Target, a NIPSNAP family protein from a Rhodospirillaceae bacterium: MIIDHRTYDFHPGKMKAWIDVYEKYALPLQKKYLGNFIGFFTTEVGPINQVTFMWGFQDAGDRERRRAEMEADPGWAEFARRSSELGALKQQTDKLIRPVSFSPIQ

Starting design, a 78-residue minibinder: SREERAFEAFQGMSEEEKREFLRRVLERRFGPGHPVIRVIIEAALEVKSASQFAQFPMMISGRFEQELFAALEEEARR

Modelled complex:
């Protein structure tokens, strides 16, 4: 499995509103199209205006195909509009990671 | 900034020019006549600020964002 590891930073006071938009408009499409939902986390200590979330895929090609299908769903454009209207995102970072042999997630 | 210059170039277009420009970029990404293209165009035309414009293409996809900004930079040189 390869893991798409995403970190989003928000302007102060805007993260909760963004999470609400994400849960309503993005998450149903991600569940429909993407692979294995690993988790979605807020930061308790440290950069508290930051979320981290991860989706698992068979490989990079599987990720590319599934994301292309999701991005072609009209509902994704609706999410993009509502998300951008909030002006909440300060930065996003994405990386593809692999489990090592002793990782409980494989 | 690059994002501000791109938004200024986009704002300099009439609504009809914006629709045709976006259609051309999106057809390269999704193929001619794909149903989602009209939906994305309508959503993009509701963008009202440079801040929203900086985020909207990225939320669609990173590839769309890259293609859009490259096309806007090329358009601005004309």
């Amino acid at each position: 499995m390869i893991i798409d590891h995403r970190t989003y930073d928000f302007h102060p006071g805007k993260m909760k509103a963004w999470i609400d938009v994400y849960e309503k408009y993005a998450l149903p499409l991600q569940k429909k199209y993407l692979g294995n939902f690993i988790g979605f986390f807020t930061t308790e200590v440290g950069p508290i205006n930051q979320v981290t979330f991860m989706w698992g895929f068979q490989d990079a090609g599987d990720r590319e195909r599934r994301r292309a299908e999701m991005e072609a769903d009209p509902g994704w454009a609706e999410f993009a509009r509502r998300s951008s209207e909030l002006g909440a995102l300060k930065q996003q970072t994405d990386k593809l990671i692999r489990p090592v042999s002793f990782s409980p997630i494989q | 900034s690059r994002e501000e210059r791109a938004f200024e170039a986009f704002q300099g277009m009439s609504e009809e020019e914006k629709r045709e420009f976006l259609r051309r970029v999106l057809e390269r990404r999704f193929g001619p006549g794909h149903p989602v293209i009209r939906v994305i165009i309508e959503a993009a035309l509701e963008v009202k600020s440079a801040s929203q414009f900086a985020q909207f293409p990225m939320m669609i996809s990173g590839r769309f964002e890259q293609e859009l900004f490259a096309a806007l930079e090329e358009e601005a040189r004309r």

The site is mostly helical, running from target Glu71 to Glu85, with Leu89 on a loop and Gln92 on a strand alongside. All structures and binding effects here are computed predictions, not measurements. Each variant edits the working design, the best binder so far, and is compared with it.

## Variant 1

Problem: Binder Gln55 hydrogen-bonds to the backbone of target Leu89, and binder Phe56 rests on target Ala80 and Arg81. Would Q55Y+F56V help or hurt?

Solution: Hurt, by prediction. No reliable binding pose emerges. Valine may cover too little of the target helix, but either edit could be responsible.

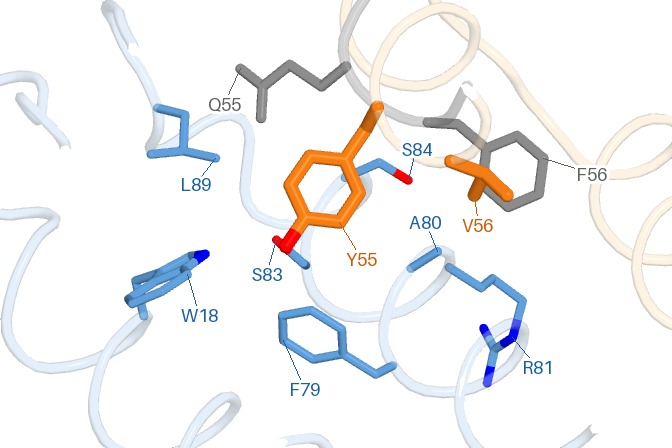
Q55Y+F56V overlaid on the earlier pose, with old side chains gray, new ones orange and target residues, including Ala80, Arg81 and Leu89, blue. In every panel, a dashed line is a polar contact in that particular model; the text counts only contacts that most of the models share.

## Variant 2

Problem: Binder Phe56 covers target Ala80 and Arg81, while binder Arg63 has no steady partner. What happens with F56S+R63F?

Solution: Predicted binding goes down. The binder's placement is uncertain. Small, polar serine plausibly fails to replace the ring's packing, though R63F may contribute.

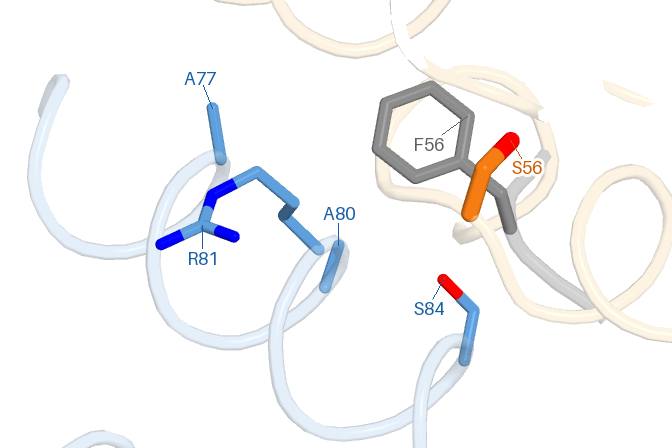
F56S overlaid on the earlier pose, near target Ala80 and Arg81.

## Variant 3

Problem: Binder Val39 touches target Pro74, and binder Gln55 meets target Ser84, Gly87 and Leu89. Does V39M+Q55T improve predicted binding?

Solution: No, predicted binding is worse. The complex is poorly defined. Threonine may be too short to reach the target backbone, but its effect is not isolated.

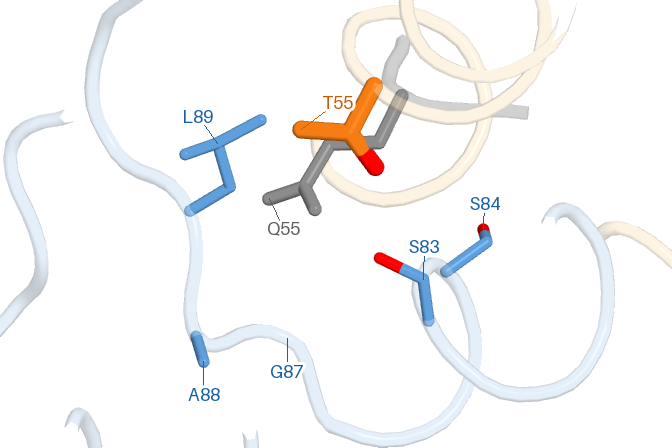
Q55T beside target Ser84, Gly87 and Leu89.

## Variant 4

Problem: Binder Ser51 grazes target Gly87. Would S51E help or hurt?

Solution: Neither, really: predicted binding is about the same. There is no dependable pose to interpret, and the starting design remains the working design.

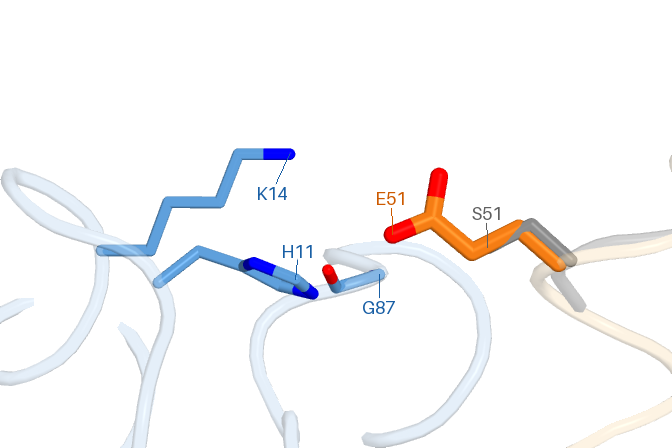
S51E near target His11, Lys14 and Gly87.

## Variant 5

Problem: Binder Ala44 makes no steady target contact, and binder Ser61, in a loop, leans on target Glu71. What happens with A44L+S61G?

Solution: Predicted binding rises sharply, and both edits join the working design. Leu44 still lacks a steady partner, and Gly61 only brushes target Glu71. Binder His34 and Met58 gain contacts with target Ala72 and Leu89, respectively, while binder Val39 leaves target Pro74. Leucine may firm up the binder's core and glycine may relax the turn, but neither can be credited alone.

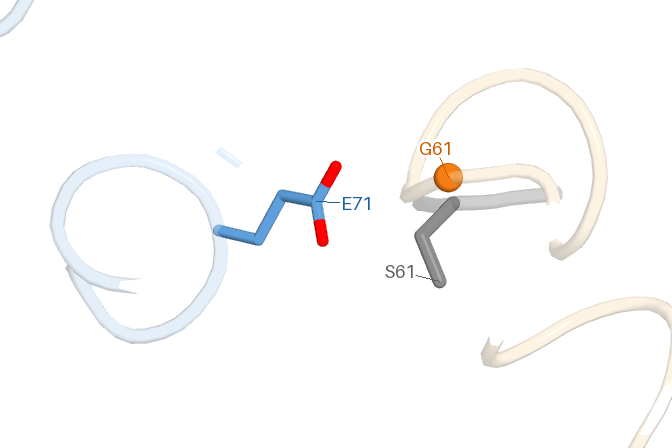
S61G beside target Glu71.

## Variant 6

Problem: Binder Ile60 lies against target Ala77 and Ala80, and its backbone hydrogen-bonds to target Trp76. Is I60T expected to bind better?

Solution: No, predicted binding is far worse. No clear pose forms. Threonine keeps the branching but is smaller and polar, probably a poor match for the alanine methyl groups.

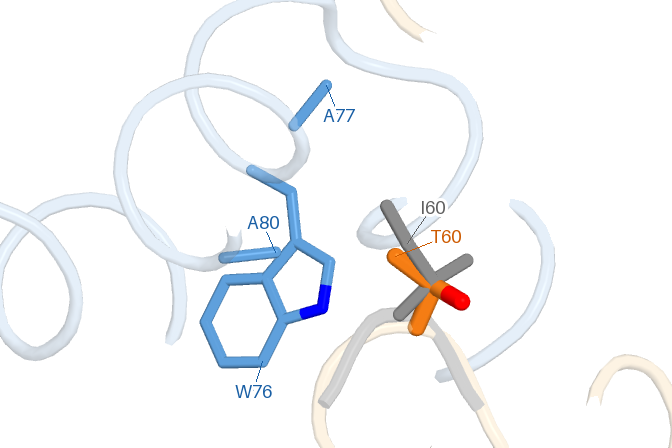
I60T with target Trp76, Ala77 and Ala80.

## Variant 7

Problem: Binder Phe30 and Val36 both press on target Ala72. Would F30K+V36Y help or hurt?

Solution: Hurt badly, by prediction. The binder has no settled placement. Adding charge or bulk around a small nonpolar residue could each disturb the fit.

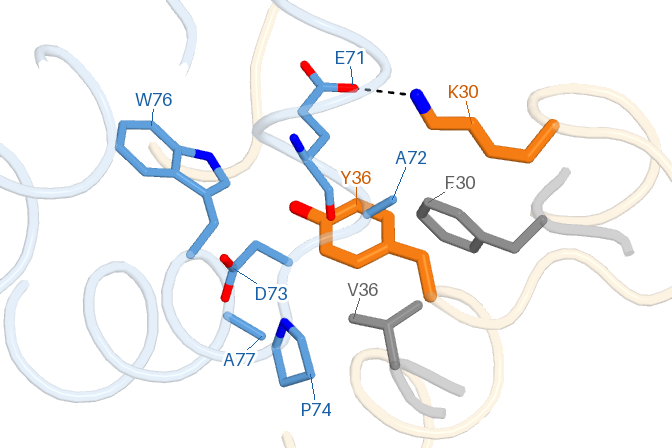
F30K+V36Y near target Glu71, Ala72 and Pro74.

## Variant 8

Problem: Binder Val36 gives target Ala72 a nonpolar partner. What happens with V36N?

Solution: Predicted binding drops steeply. Asn36 hydrogen-bonds to the target backbone at Glu71 and Ala72, binder His34 also bonds to that alanine, and binder Pro35 meets target Pro74. The new bonds may not repay the cost of stripping water from an amide and losing valine's packing.

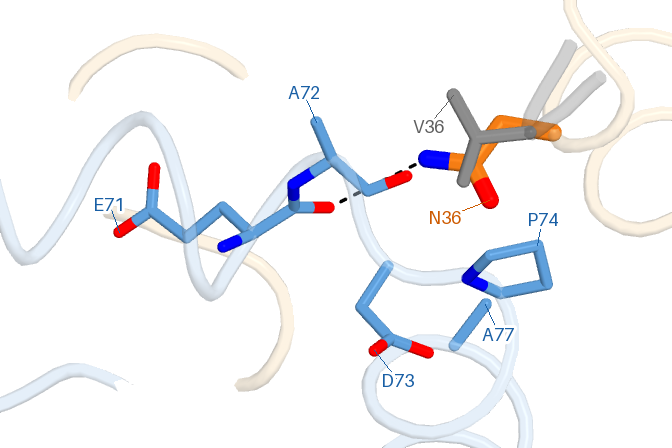
V36N with target Glu71, Ala72 and Pro74.

## Variant 9

Problem: Binder Ile40 only just reaches target Ala77. Does I40W tighten the modelled interaction?

Solution: No, predicted binding is much weaker. Trp40 covers target Trp76, Ala77 and Ala80, but binder Gln52 and Gln55 lose their packing on target Ser84, and binder Met58 leaves target Leu89. Binder Glu46 also nears the like-charged target Glu85. The large ring seems to shift the binder, gaining local contacts at the expense of distant ones.

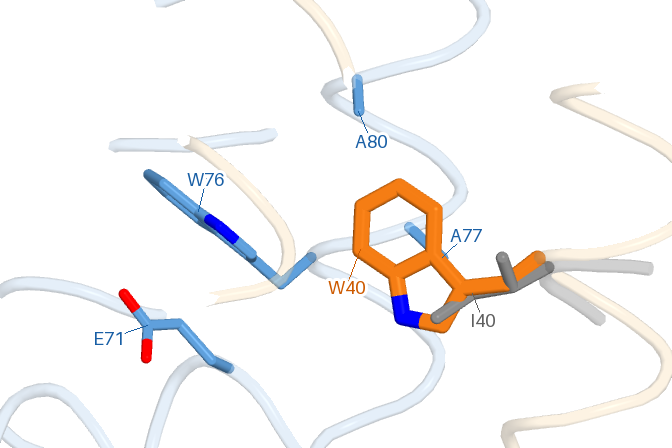
I40W with target Trp76, Ala77 and Ala80.

## Variant 10

Problem: Binder Gln55 bonds to the backbone of target Leu89, and binder Met59 nestles among target Tyr8, Phe79, Ala80, Ser83 and Leu89. Would Q55I+M59R help or hurt?

Solution: Hurt, with a large predicted loss. No trustworthy pose results. Isoleucine's side chain cannot hydrogen-bond, and arginine would bring charge into a mostly nonpolar pocket; either may matter.

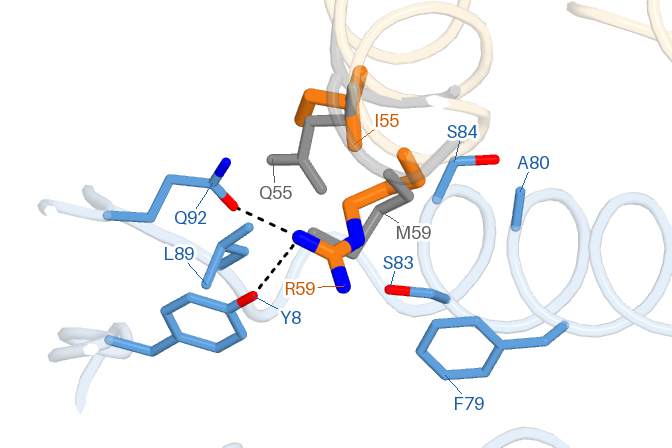
Q55I+M59R among target Tyr8, Phe79, Ser84 and Leu89.

## Variant 11

Problem: Binder Phe56 and Met59 share target Ala80, with the methionine also reaching target Tyr8 and Phe79. What happens with F56N+M59S?

Solution: Predicted binding falls a long way. The pose is unresolved, and two smaller polar residues probably remove much of the hydrophobic contact.

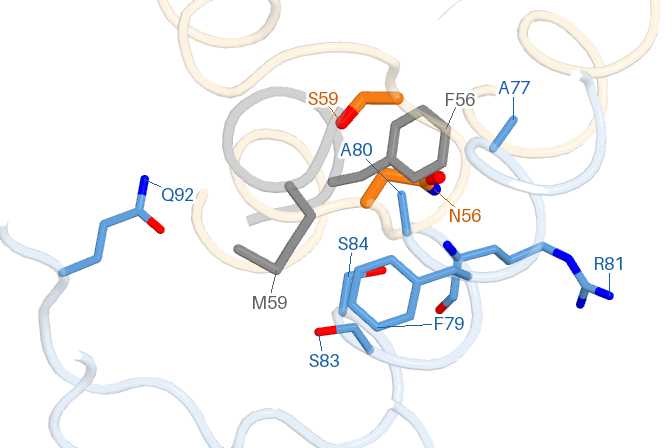
F56N+M59S overlaid on the earlier pose, near target Phe79, Ala80 and Arg81.

## Variant 12

Problem: Binder Gln52 rests against target Ser84. Is Q52A predicted to stick better?

Solution: No, predicted binding is worse. Ala52 scarcely reaches that serine, suggesting that glutamine's length supplies useful contact.

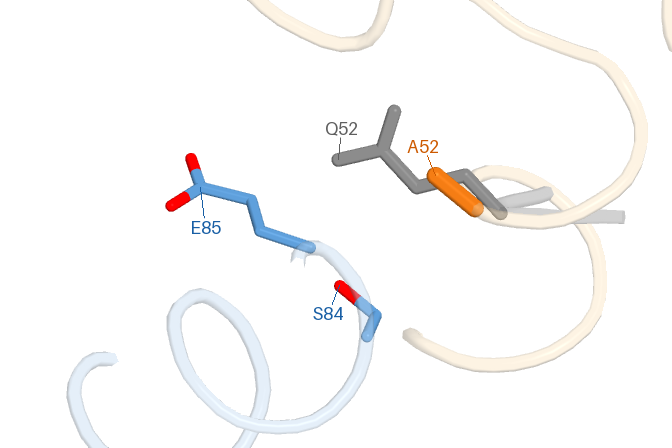
Q52A beside target Ser84 and Glu85.

## Variant 13

Problem: Binder Arg29 forms a salt bridge with target Glu71. Would R29E help or hurt?

Solution: Hurt severely, according to the prediction. No firm pose is found. The likely cause is that an attraction becomes a repulsion between two carboxylates.

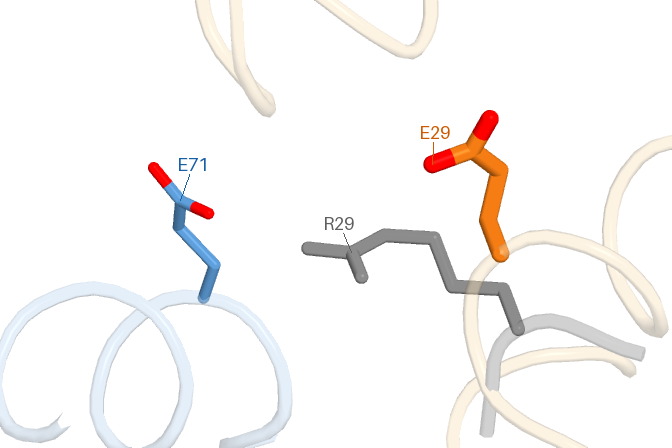
R29E beside target Glu71.

## Variant 14

Problem: In the working design, binder Ser51 has no steady target contact. What happens with S51E now that A44L+S61G is present?

Solution: Predicted binding goes up, and the edit is kept. Glu51 lightly touches target His11, Gly87 and Leu89, too little to explain the gain. The same edit is neutral in variant 4, so its value appears to depend on the rest of the binder.

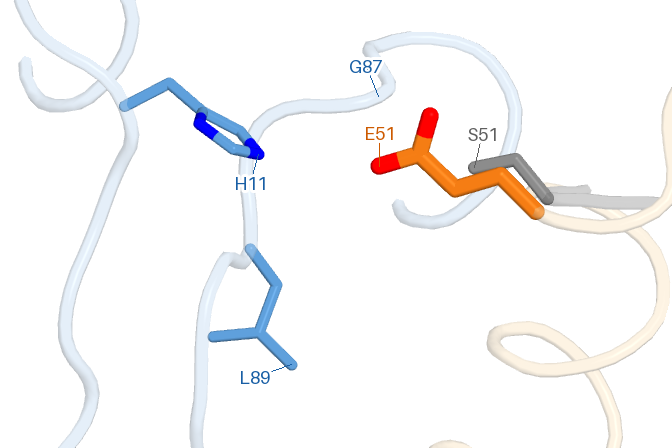
S51E with target His11, Gly87 and Leu89.

## Variant 15

Problem: Binder Glu51 skims target His11, Gly87 and Leu89, while binder Phe56 covers target Ala80 and Arg81. Does E51P+F56M improve predicted binding?

Solution: No, predicted binding is far worse. The arrangement is uncertain. Proline may distort the binder's helix, or flexible methionine may replace the flat ring poorly.

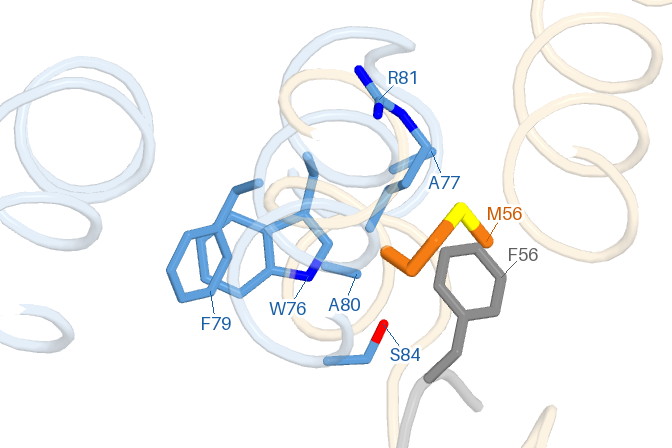
F56M overlaid on the earlier pose, near target Ala77, Ala80 and Arg81.

## Variant 16

Problem: Binder Glu51 makes only glancing contacts, and binder Gln52 lies along target Ser84 and Glu85. Would E51V+Q52N help or hurt?

Solution: Hurt greatly, in the prediction. Val51 has no steady partner, and Asn52 merely grazes target Ser84, Glu85 and Gly87. Shortening position 52 may again cost contact, though losing the glutamate could also matter.

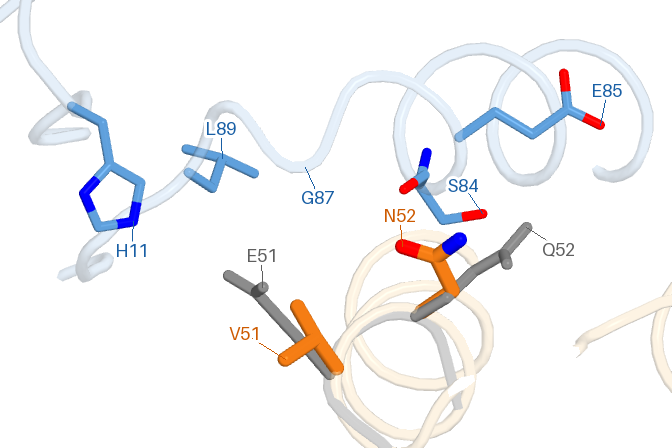
E51V+Q52N near target His11, Ser84 and Glu85.

## Variant 17

Problem: Binder Gln55 bonds to the backbone of target Leu89, and binder Ile60 sits on target Ala77 and Ala80. What happens with Q55Y+I60Y?

Solution: Predicted binding goes far down. Tyr55 hydrogen-bonds to target Trp18 and Ser83, and Tyr60 to the backbone of target Ala77, but the original bonds to target Leu89 and Trp76 disappear. One or both rings may be too bulky for the earlier close fit.

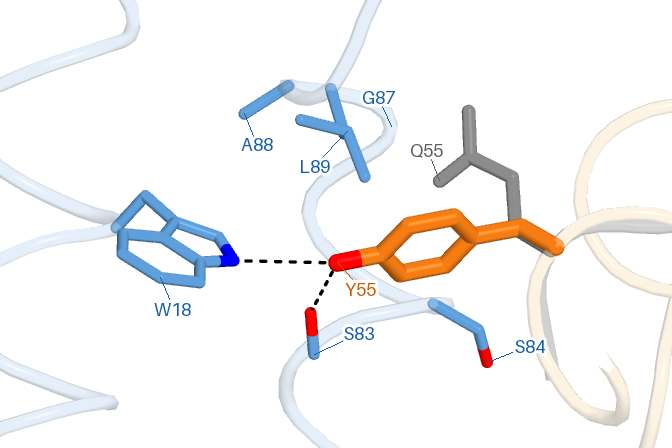
Q55Y with target Trp18, Ser83 and Leu89.

## Variant 18

Problem: Binder Arg29 pairs with target Glu71, and binder His34 touches target Ala72. Is R29Y+H34S expected to stick better?

Solution: Yes, predicted binding improves, and both edits are kept. Tyr29 and Ser34 only brush those partners, while binder Pro35 gains target Pro74 and binder Val36 gains target Asp73. The pair may let the binder's loop settle closer. The salt bridge is dispensable here, suggesting that R29E suffers mainly from repulsion.

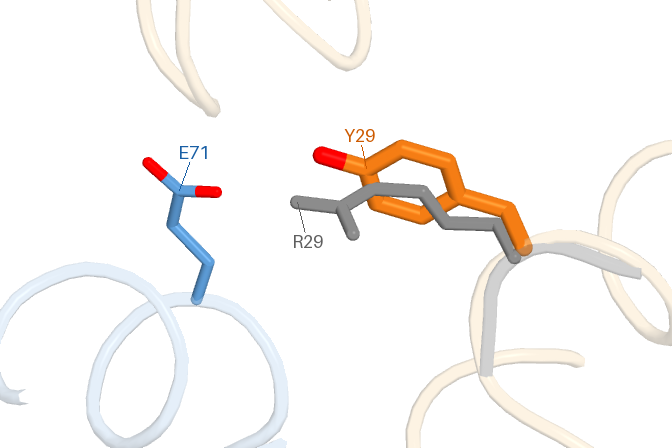
R29Y beside target Glu71.

## What the target wants

The best design carries R29Y+H34S+A44L+S51E+S61G and is predicted to bind far better than the start, with a confidently modelled interface.

Final sequence: SREERAFEAFQGMSEEEKREFLRRVLERYFGPGSPVIRVIIEALLEVKSAEQFAQFPMMIGGRFEQELFAALEEEARR

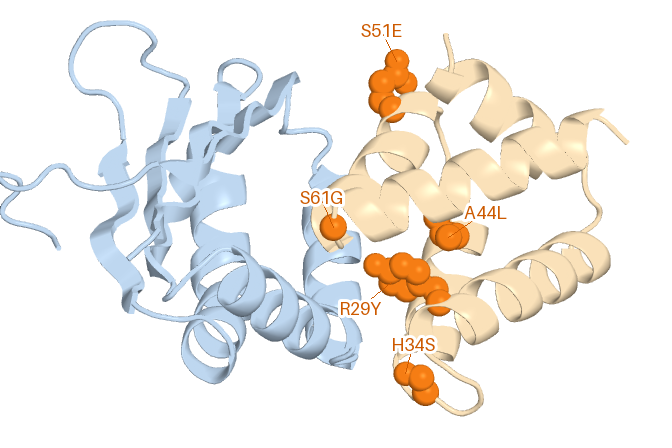
The final complex, with the target pale blue, the binder pale orange and side chains that differ from the start as orange spheres.

The predictions favor a hydrophobic center around target Ala80: binder Phe56 and Ile60 over the helix, and binder Met59 reaching target Tyr8 and Phe79. Of these, only Ile60 is tested alone. On one side, they favor long polar side chains, with binder Gln52 on target Ser84 and binder Gln55 bonded to the backbone of target Leu89. On the other, they favor nonpolar binder Phe30, Pro35 and Val36 against target Ala72 to Pro74. Binder Arg63 adds a modelled salt bridge to target Glu64.

The predicted gains come from binder residues with little direct contact: Leu44 with Gly61, Glu51 in that setting, and Tyr29 with Ser34. The predictions argue against small polar replacements at binder positions 36 and 60, a shortened side chain at 52, tryptophan's bulk at 40, and negative charge at 29, facing target Glu71.